# A Helical Minibinder for a DUF4411 Protein

The target was a DUF4411 family protein from Pseudomonadota, or possibly one domain of it.

Target sequence: MLVIDASSIIFAWDNYPIDQFPGLWEWLSSDIDKQNLSMSEVALEEVGAVCPECADWLVNQNIKNIHINERIIKTSKDIANLFGLKDHKFNGSGVDENDIFIIATAKVVGKGLISNEAEQPSPPKEIRNSKIPLVCKHPLVSVKCQNFLEHLKSSGAVFR

Its site ran from a helical stretch bearing V42, E45, A49 and P52, past D96, E97 and N98, to a largely nonpolar patch around I73, A80, I100 and F101, bordered by a loop spanning K86 to F90. The starting design, a 64-residue minibinder, laid its first helix along this surface.

Starting sequence: MSKKERRLKHKYERAKRTLLLYGIDEDDIVKMLENMSESELRKFLKRYFDDEDIEDIIEYKRNQ

The two are predicted to dock like this:
Amino acid sequence: MLVIDASSIIFAWDNYPIDQFPGLWEWLSSDIDKQNLSMSEVALEEVGAVCPECADWLVNQNIKNIHINERIIKTSKDIANLFGLKDHKFNGSGVDENDIFIIATAKVVGKGLISNEAEQPSPPKEIRNSKIPLVCKHPLVSVKCQNFLEHLKSSGAVFR
Amino acid sequence: MSKKERRLKHKYERAKRTLLLYGIDEDDIVKMLENMSESELRKFLKRYFDDEDIEDIIEYKRNQ
């Protein structure tokens, strides 16, 4: 079972329209039915704000919605401290507050994360500029991170 | 719920999460959002948010 971030599912919705790629969305619906795919409530809320039609589709497929609890809040604070994010406005240079809560959700439920955020081949000069894949790799975070295409390829799904 | 309402709600809930990450207790966040005037709240939020976000937070609160 995997947790998917908001930008990854929005990208798929915008670039692979359901009317032109019905097989992809049937596969995703099957993945949701098997409980292989879930979302943080933070991510699903973000999809709703950016792309209401995509959010409505996800809700209609009964995607598991993982609600914020005290453990997720504590884990989010720990990750923010680890990456030096206490005293800075979130301005897009690294992970933002939604990203932190999404990563923390995956960590607390013991599941991997699907994110299309680009890997950083070397550590950023400032640790607060770490993006989702690098944050996930940190030994004290330890969340398996892969992109949507990697998830698709590993499934072996074929769309006719 | 309209697309505008979803965006304002998201910004409001995101603001609460940001304040949590900065170490403000959840109960205190609720009290501030319920009890501060718009002027007091703008002054407080300027430490954490840009003016555009602040106005969206205020607008959502006002509509509740």

All structures and binding effects described here were inferred by computation, not observed in experiments. Each trial was made on, and compared with, the best design so far, called the template.

## The first helix along the site

In trial 1, R7Y left predicted binding essentially unchanged. The binder's arginine had rested against target A49, which the tyrosine only grazed. Binder Y22 picked up a contact with target H88, but the starting design remained the template.

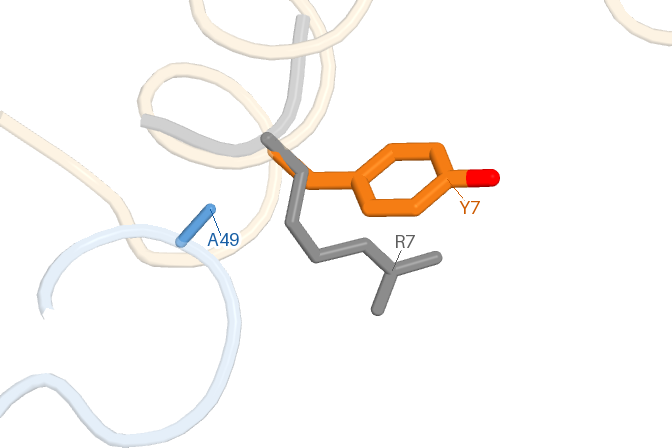
R7Y beside target A49, with the old side chain gray, the new one orange and target residues blue. Each close-up shows one of several predicted models, with close polar atoms joined by dashes; some don't hold up in repeat predictions, and the text doesn't count them.

Trial 2 combined K3E, H10F, L20Q and L21K, and came out behind in the prediction. The binder adopted a different pose, with F10 against target A6, S7, I10, E46 and V50, and position 3 no longer on target P52. Binder L21 had nestled among target S76, K77, F90, E97 and F101, whereas lysine kept only a salt bridge to E97. Placing a charge there plausibly contributed, although no substitution was isolated. The set was discarded.

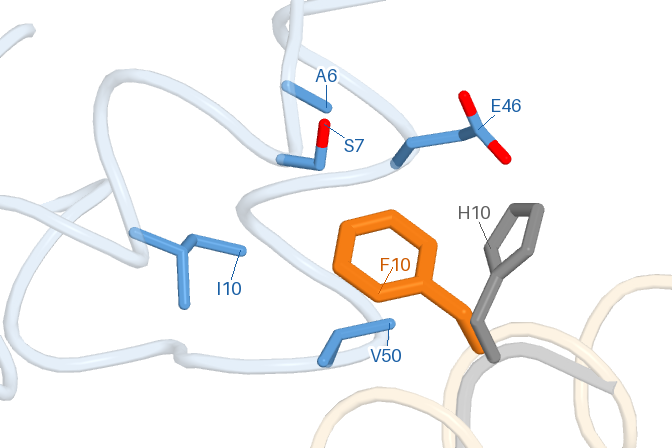
H10F with target A6, S7, I10, E46 and V50, the old binder laid onto the new pose.

R7K, L19Q, V30S and R62K, in trial 3, were together predicted to diminish binding. Only binder position 7 had touched the target, and lysine gave up its contact with A49. The binder also lost the K3 contact with target P52, the R6 salt bridge to target D56 and the H10 hydrogen bond to target N98. New contacts from binder Y22 to target A80 and L85 apparently did not compensate, and the template stood.

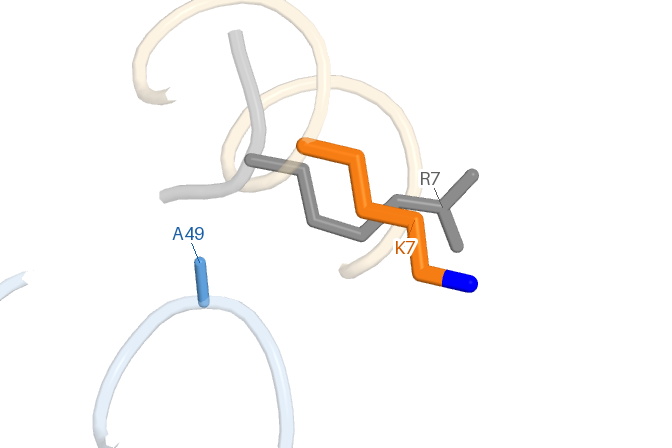
R7K beside target A49.

Trial 4 made the single substitution H10Y and came out ahead in the prediction. The binder's histidine had hydrogen-bonded to target E45 and N98 while lying against E46 and A49. Tyrosine kept the bond to N98 and packed against the other residues, so its larger ring may have covered this surface better. The variant became the template despite losing a salt bridge between binder D50 and target K89.

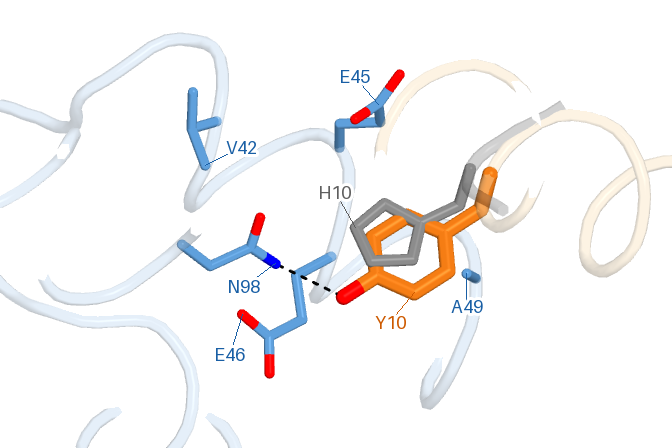
H10Y among target V42, E45, E46, A49 and N98.

## The target's loop and acidic center

Y22V, in trial 5, was predicted to diminish binding. The binder's tyrosine had lain against target K86 and F90 and hydrogen-bonded to the backbone of H88 and K89. Valine reached only K86, and the backbone of binder K46 lost its hydrogen bond to target K89. The short, branched side chain probably engaged the loop too little in this template, and it was not kept.

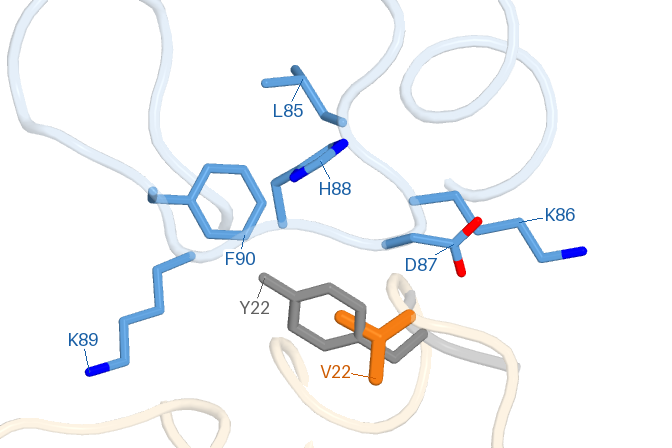
Y22V against the target loop from L85 to F90.

The prediction put trial 6, R14K with I24M, ahead. The binder's arginine had formed salt bridges with target D96 and E97; lysine kept the one to D96 and still lay against E97 and N98. M24 brushed target K77, while binder L20 and L21 gained contacts with target I73 and A80, respectively. Closer nonpolar packing may explain the gain, though neither substitution could be credited alone. Both entered the template.

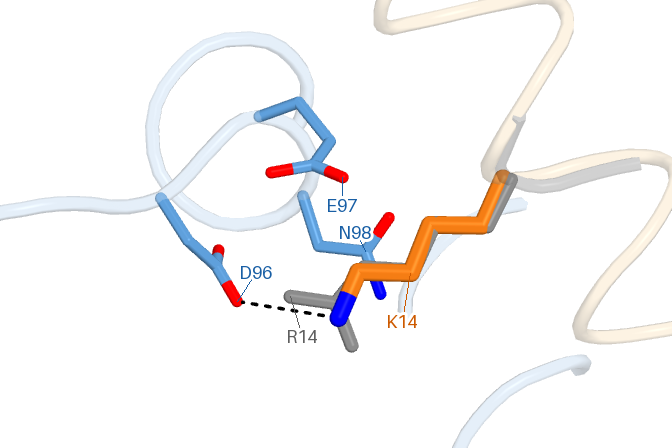
R14K beside target D96, E97 and N98.

Trial 7 brought together Y10A, E13N, Y22L and I29V, and was predicted to boost binding. Binder E13 had held its negative charge close to target E45, whereas neutral asparagine hydrogen-bonded to it. Relief of that repulsion was a plausible benefit, since the other changes mostly shed contacts. Binder A10 touched only target E45, binder L22 traded the tyrosine's loop contacts for one with target D87, and V29 lay off the interface. All four were carried forward, so neither tyrosine was indispensable in this combination.

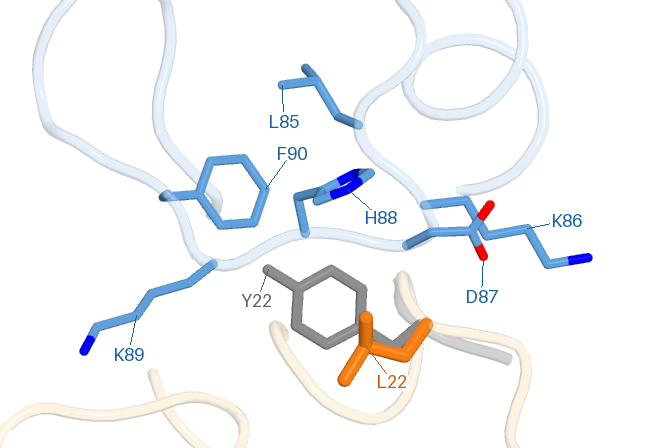
Y22L against the target loop from L85 to F90.

With K9R in trial 8, the prediction stayed level. The binder's lysine had only skimmed target E45, and arginine formed a salt bridge with it. Exposed ion pairs often gain little over contact with water, which may have applied here. The template kept K9.

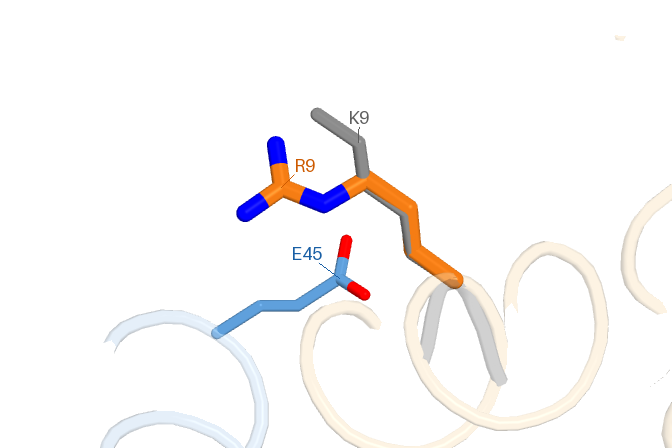
K9R beside target E45.

## The nonpolar patch and its polar rim

Trial 9, comprising T18E, L21I, L22R and Y48M, fell far behind in the prediction. No reliable pose emerged, so the new contacts were unknown. In the template, binder T18 hydrogen-bonded to target E97, and binder L21 sat among target S76, K77, A80, F90, E97, I100 and F101. Glutamate could have repelled E97, and isoleucine could have fitted the pocket poorly, but the causes were not separable. None of the substitutions was retained.

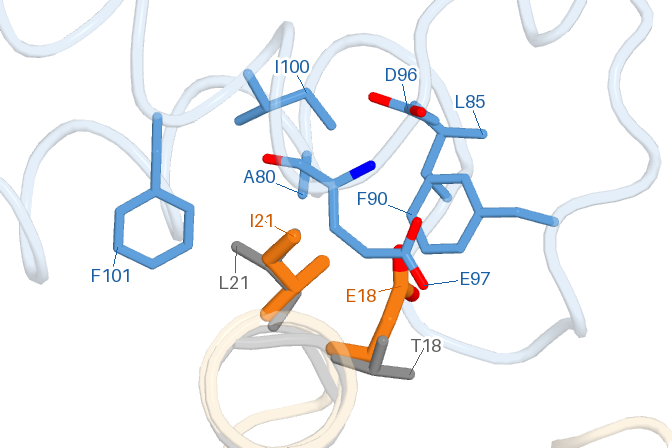
L21I and T18E near target A80, F90, E97, I100 and F101, the variant laid onto the earlier pose.

K14M, L20Y, D25K and F49M made up trial 10 and were predicted to diminish binding greatly. Methionine at binder position 14 could not keep the salt bridge to target D96. Binder Y20 reached target F101 as well as I73, but neighboring L21 lost its contacts with target A80 and E97. Binder positions 25 and 49 had scarcely touched the target. The missing charge and a disturbed pocket were both possible causes, and the template was unchanged.

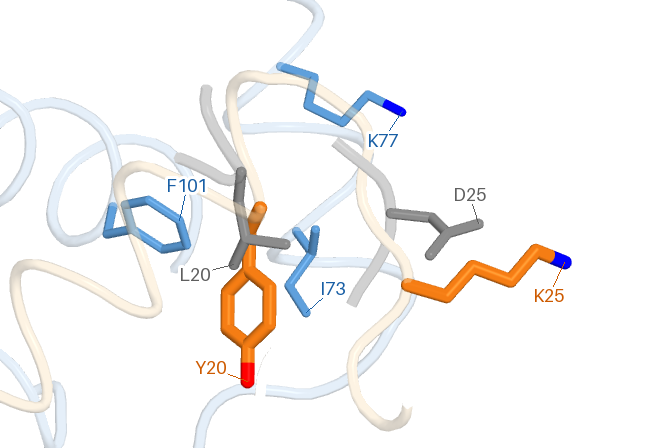
L20Y and D25K near target I73, K77 and F101.

In trial 11, R17E, M24A, F49I and D50E came out far behind in the prediction and were dropped. The variant had no dependable pose. Binder R17 had lain against target V42 and F101, formed a salt bridge with E45 and hydrogen-bonded to N98. Reversing its charge beside E45 was the likeliest cause, although the accompanying substitutions altered residues that had touched target K77 and K89.

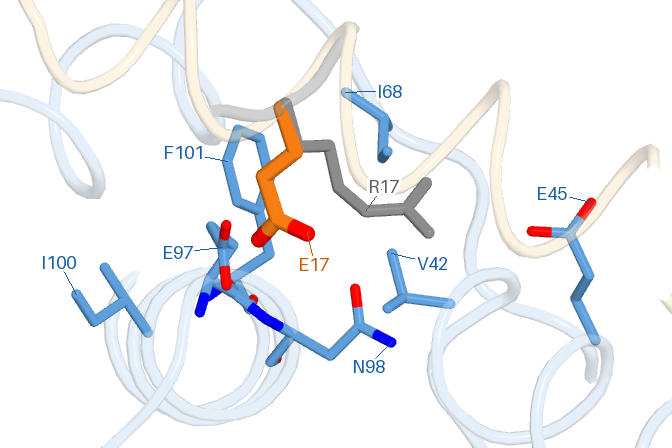
R17E near target V42, E45, N98 and F101, the variant laid onto the earlier pose.

## Side chains along the binding helix

R7W, in trial 12, made no appreciable difference to predicted binding and was not adopted. Tryptophan settled against target A49, which the binder's arginine hardly reached in this template. As with tyrosine earlier, a ring at this edge of the site seemed to offer little.

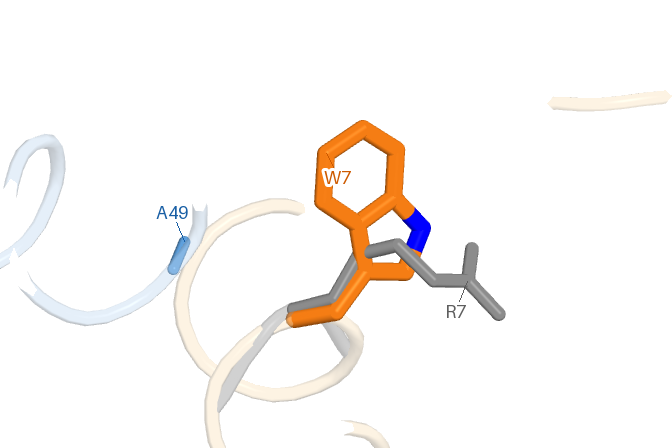
R7W beside target A49.

Trial 13 introduced L21E alone, and was predicted to diminish binding sharply. No trustworthy pose was found. The binder's leucine had filled the pocket lined by target A80, F90, I100 and F101. Glutamate would have had to shed water to enter it, while bringing a like charge near target E97. The template kept leucine, whose importance now rested on a single substitution.

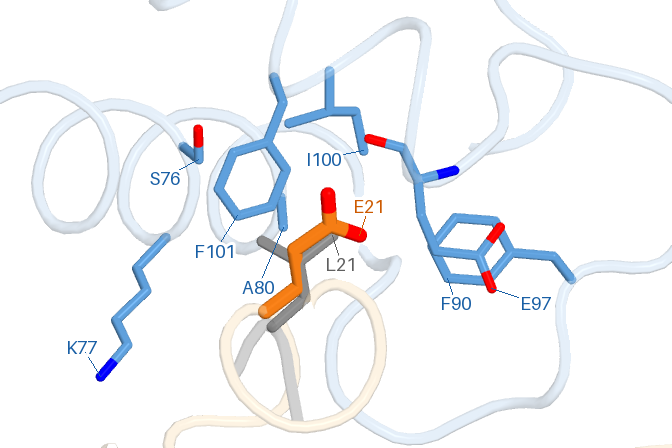
L21E among target S76, K77, A80, F90, E97, I100 and F101, the variant laid onto the earlier pose.

The prediction placed trial 14, with R17V, T18N, D25Q and D50E, far behind. Binder V17 still touched target V42 and F101 but lacked the arginine's bonds to E45 and N98. Binder N18 lost the hydrogen bond to target E97, and binder A10 and N13 no longer packed on target E45. Although binder E50 preserved a salt bridge to target K89, the loss of central polar bonds probably mattered more. The variant was set aside.

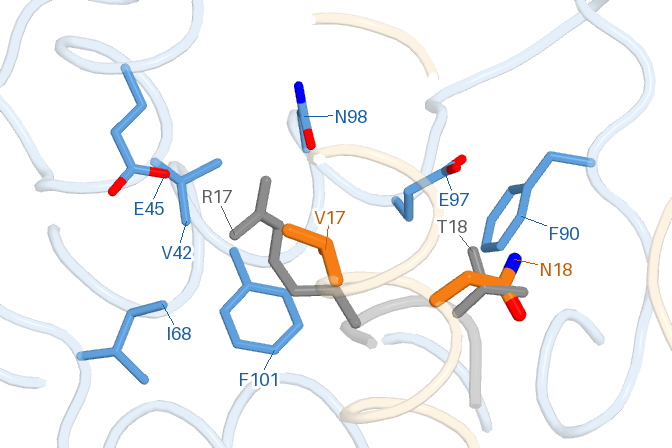
R17V and T18N near target V42, E45, F90, E97, N98 and F101.

K14Y, in trial 15, came out behind in the prediction. The binder's tyrosine hydrogen-bonded to target E97 and stayed against N98, but the salt bridge to D96 disappeared, as did the contact between binder L21 and target A80. New contacts with target H88 did not rescue it. This acidic spot appeared to prefer a positive charge, and K14 stayed.

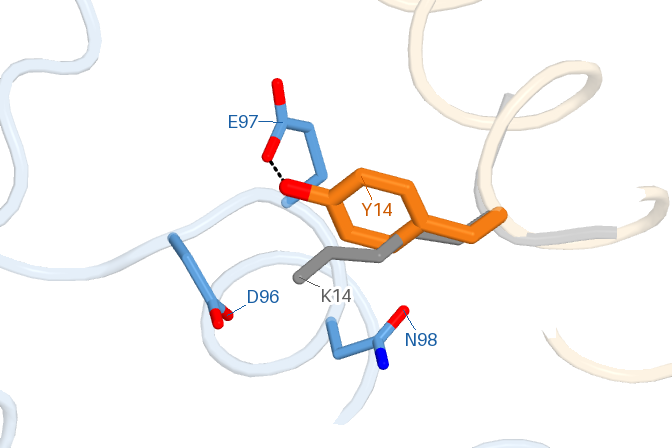
K14Y beside target D96, E97 and N98.

## The turn into the second helix

Trial 16 joined G23D, E26L, L33F and E40K, and was predicted to boost binding. Binder G23 had merely grazed target K77, whereas aspartate formed a salt bridge with target K86. Binder L26 packed against target I73, which the glutamate had scarcely reached. F33 and K40 made no lasting contact with the target. The added ion pair and nonpolar cover were both plausible contributors, and all four substitutions entered the template.

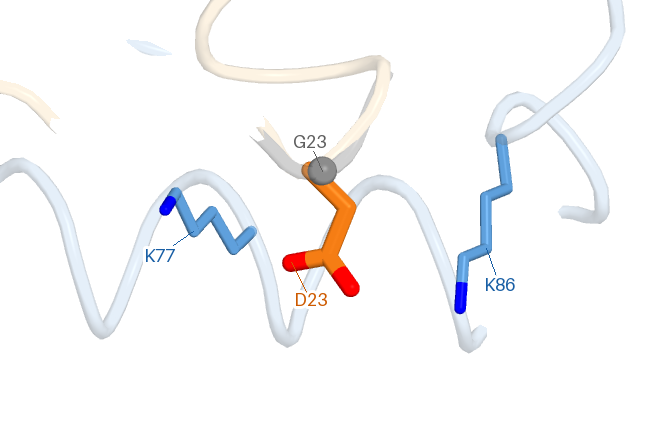
G23D near target K77 and K86.

## The assembled interface

The trial 16 design was the best overall, far ahead of the starting design in the prediction and with a confidently modelled interface.

Final sequence: MSKKERRLKAKYNKAKRTLLLLDMDLDDVVKMFENMSESKLRKFLKRYFDDEDIEDIIEYKRNQ

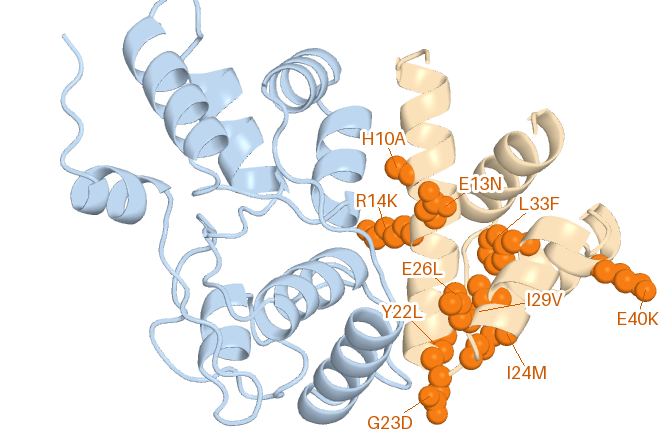
The final complex, with the target pale blue, the binder pale orange and side chains that differ from the start as orange spheres.

The predictions favored a helix anchored by leucine at binder position 21, in the pocket formed by target A80, F90, I100 and F101. Arginine at binder position 17 suited the mixed surface of target V42, F101, E45 and N98. Around these, the favored design placed a positive side chain at 14 for target D96, threonine at 18 for target E97, and neutral asparagine at 13 for target E45.

Support came from binder leucines 20 and 26 on target I73, aspartate 23 beside target K86, and K3 and R6 near target P52 and D56. Much of this evidence came from grouped substitutions and was therefore tentative.

The predictions argued against charge at binder position 21, loss of the positive charge at 14 or 17, valine at 22, and probably acidic side chains facing target E45 or E97. Rings at binder position 7 and an extra salt bridge from position 9 brought no predicted gain.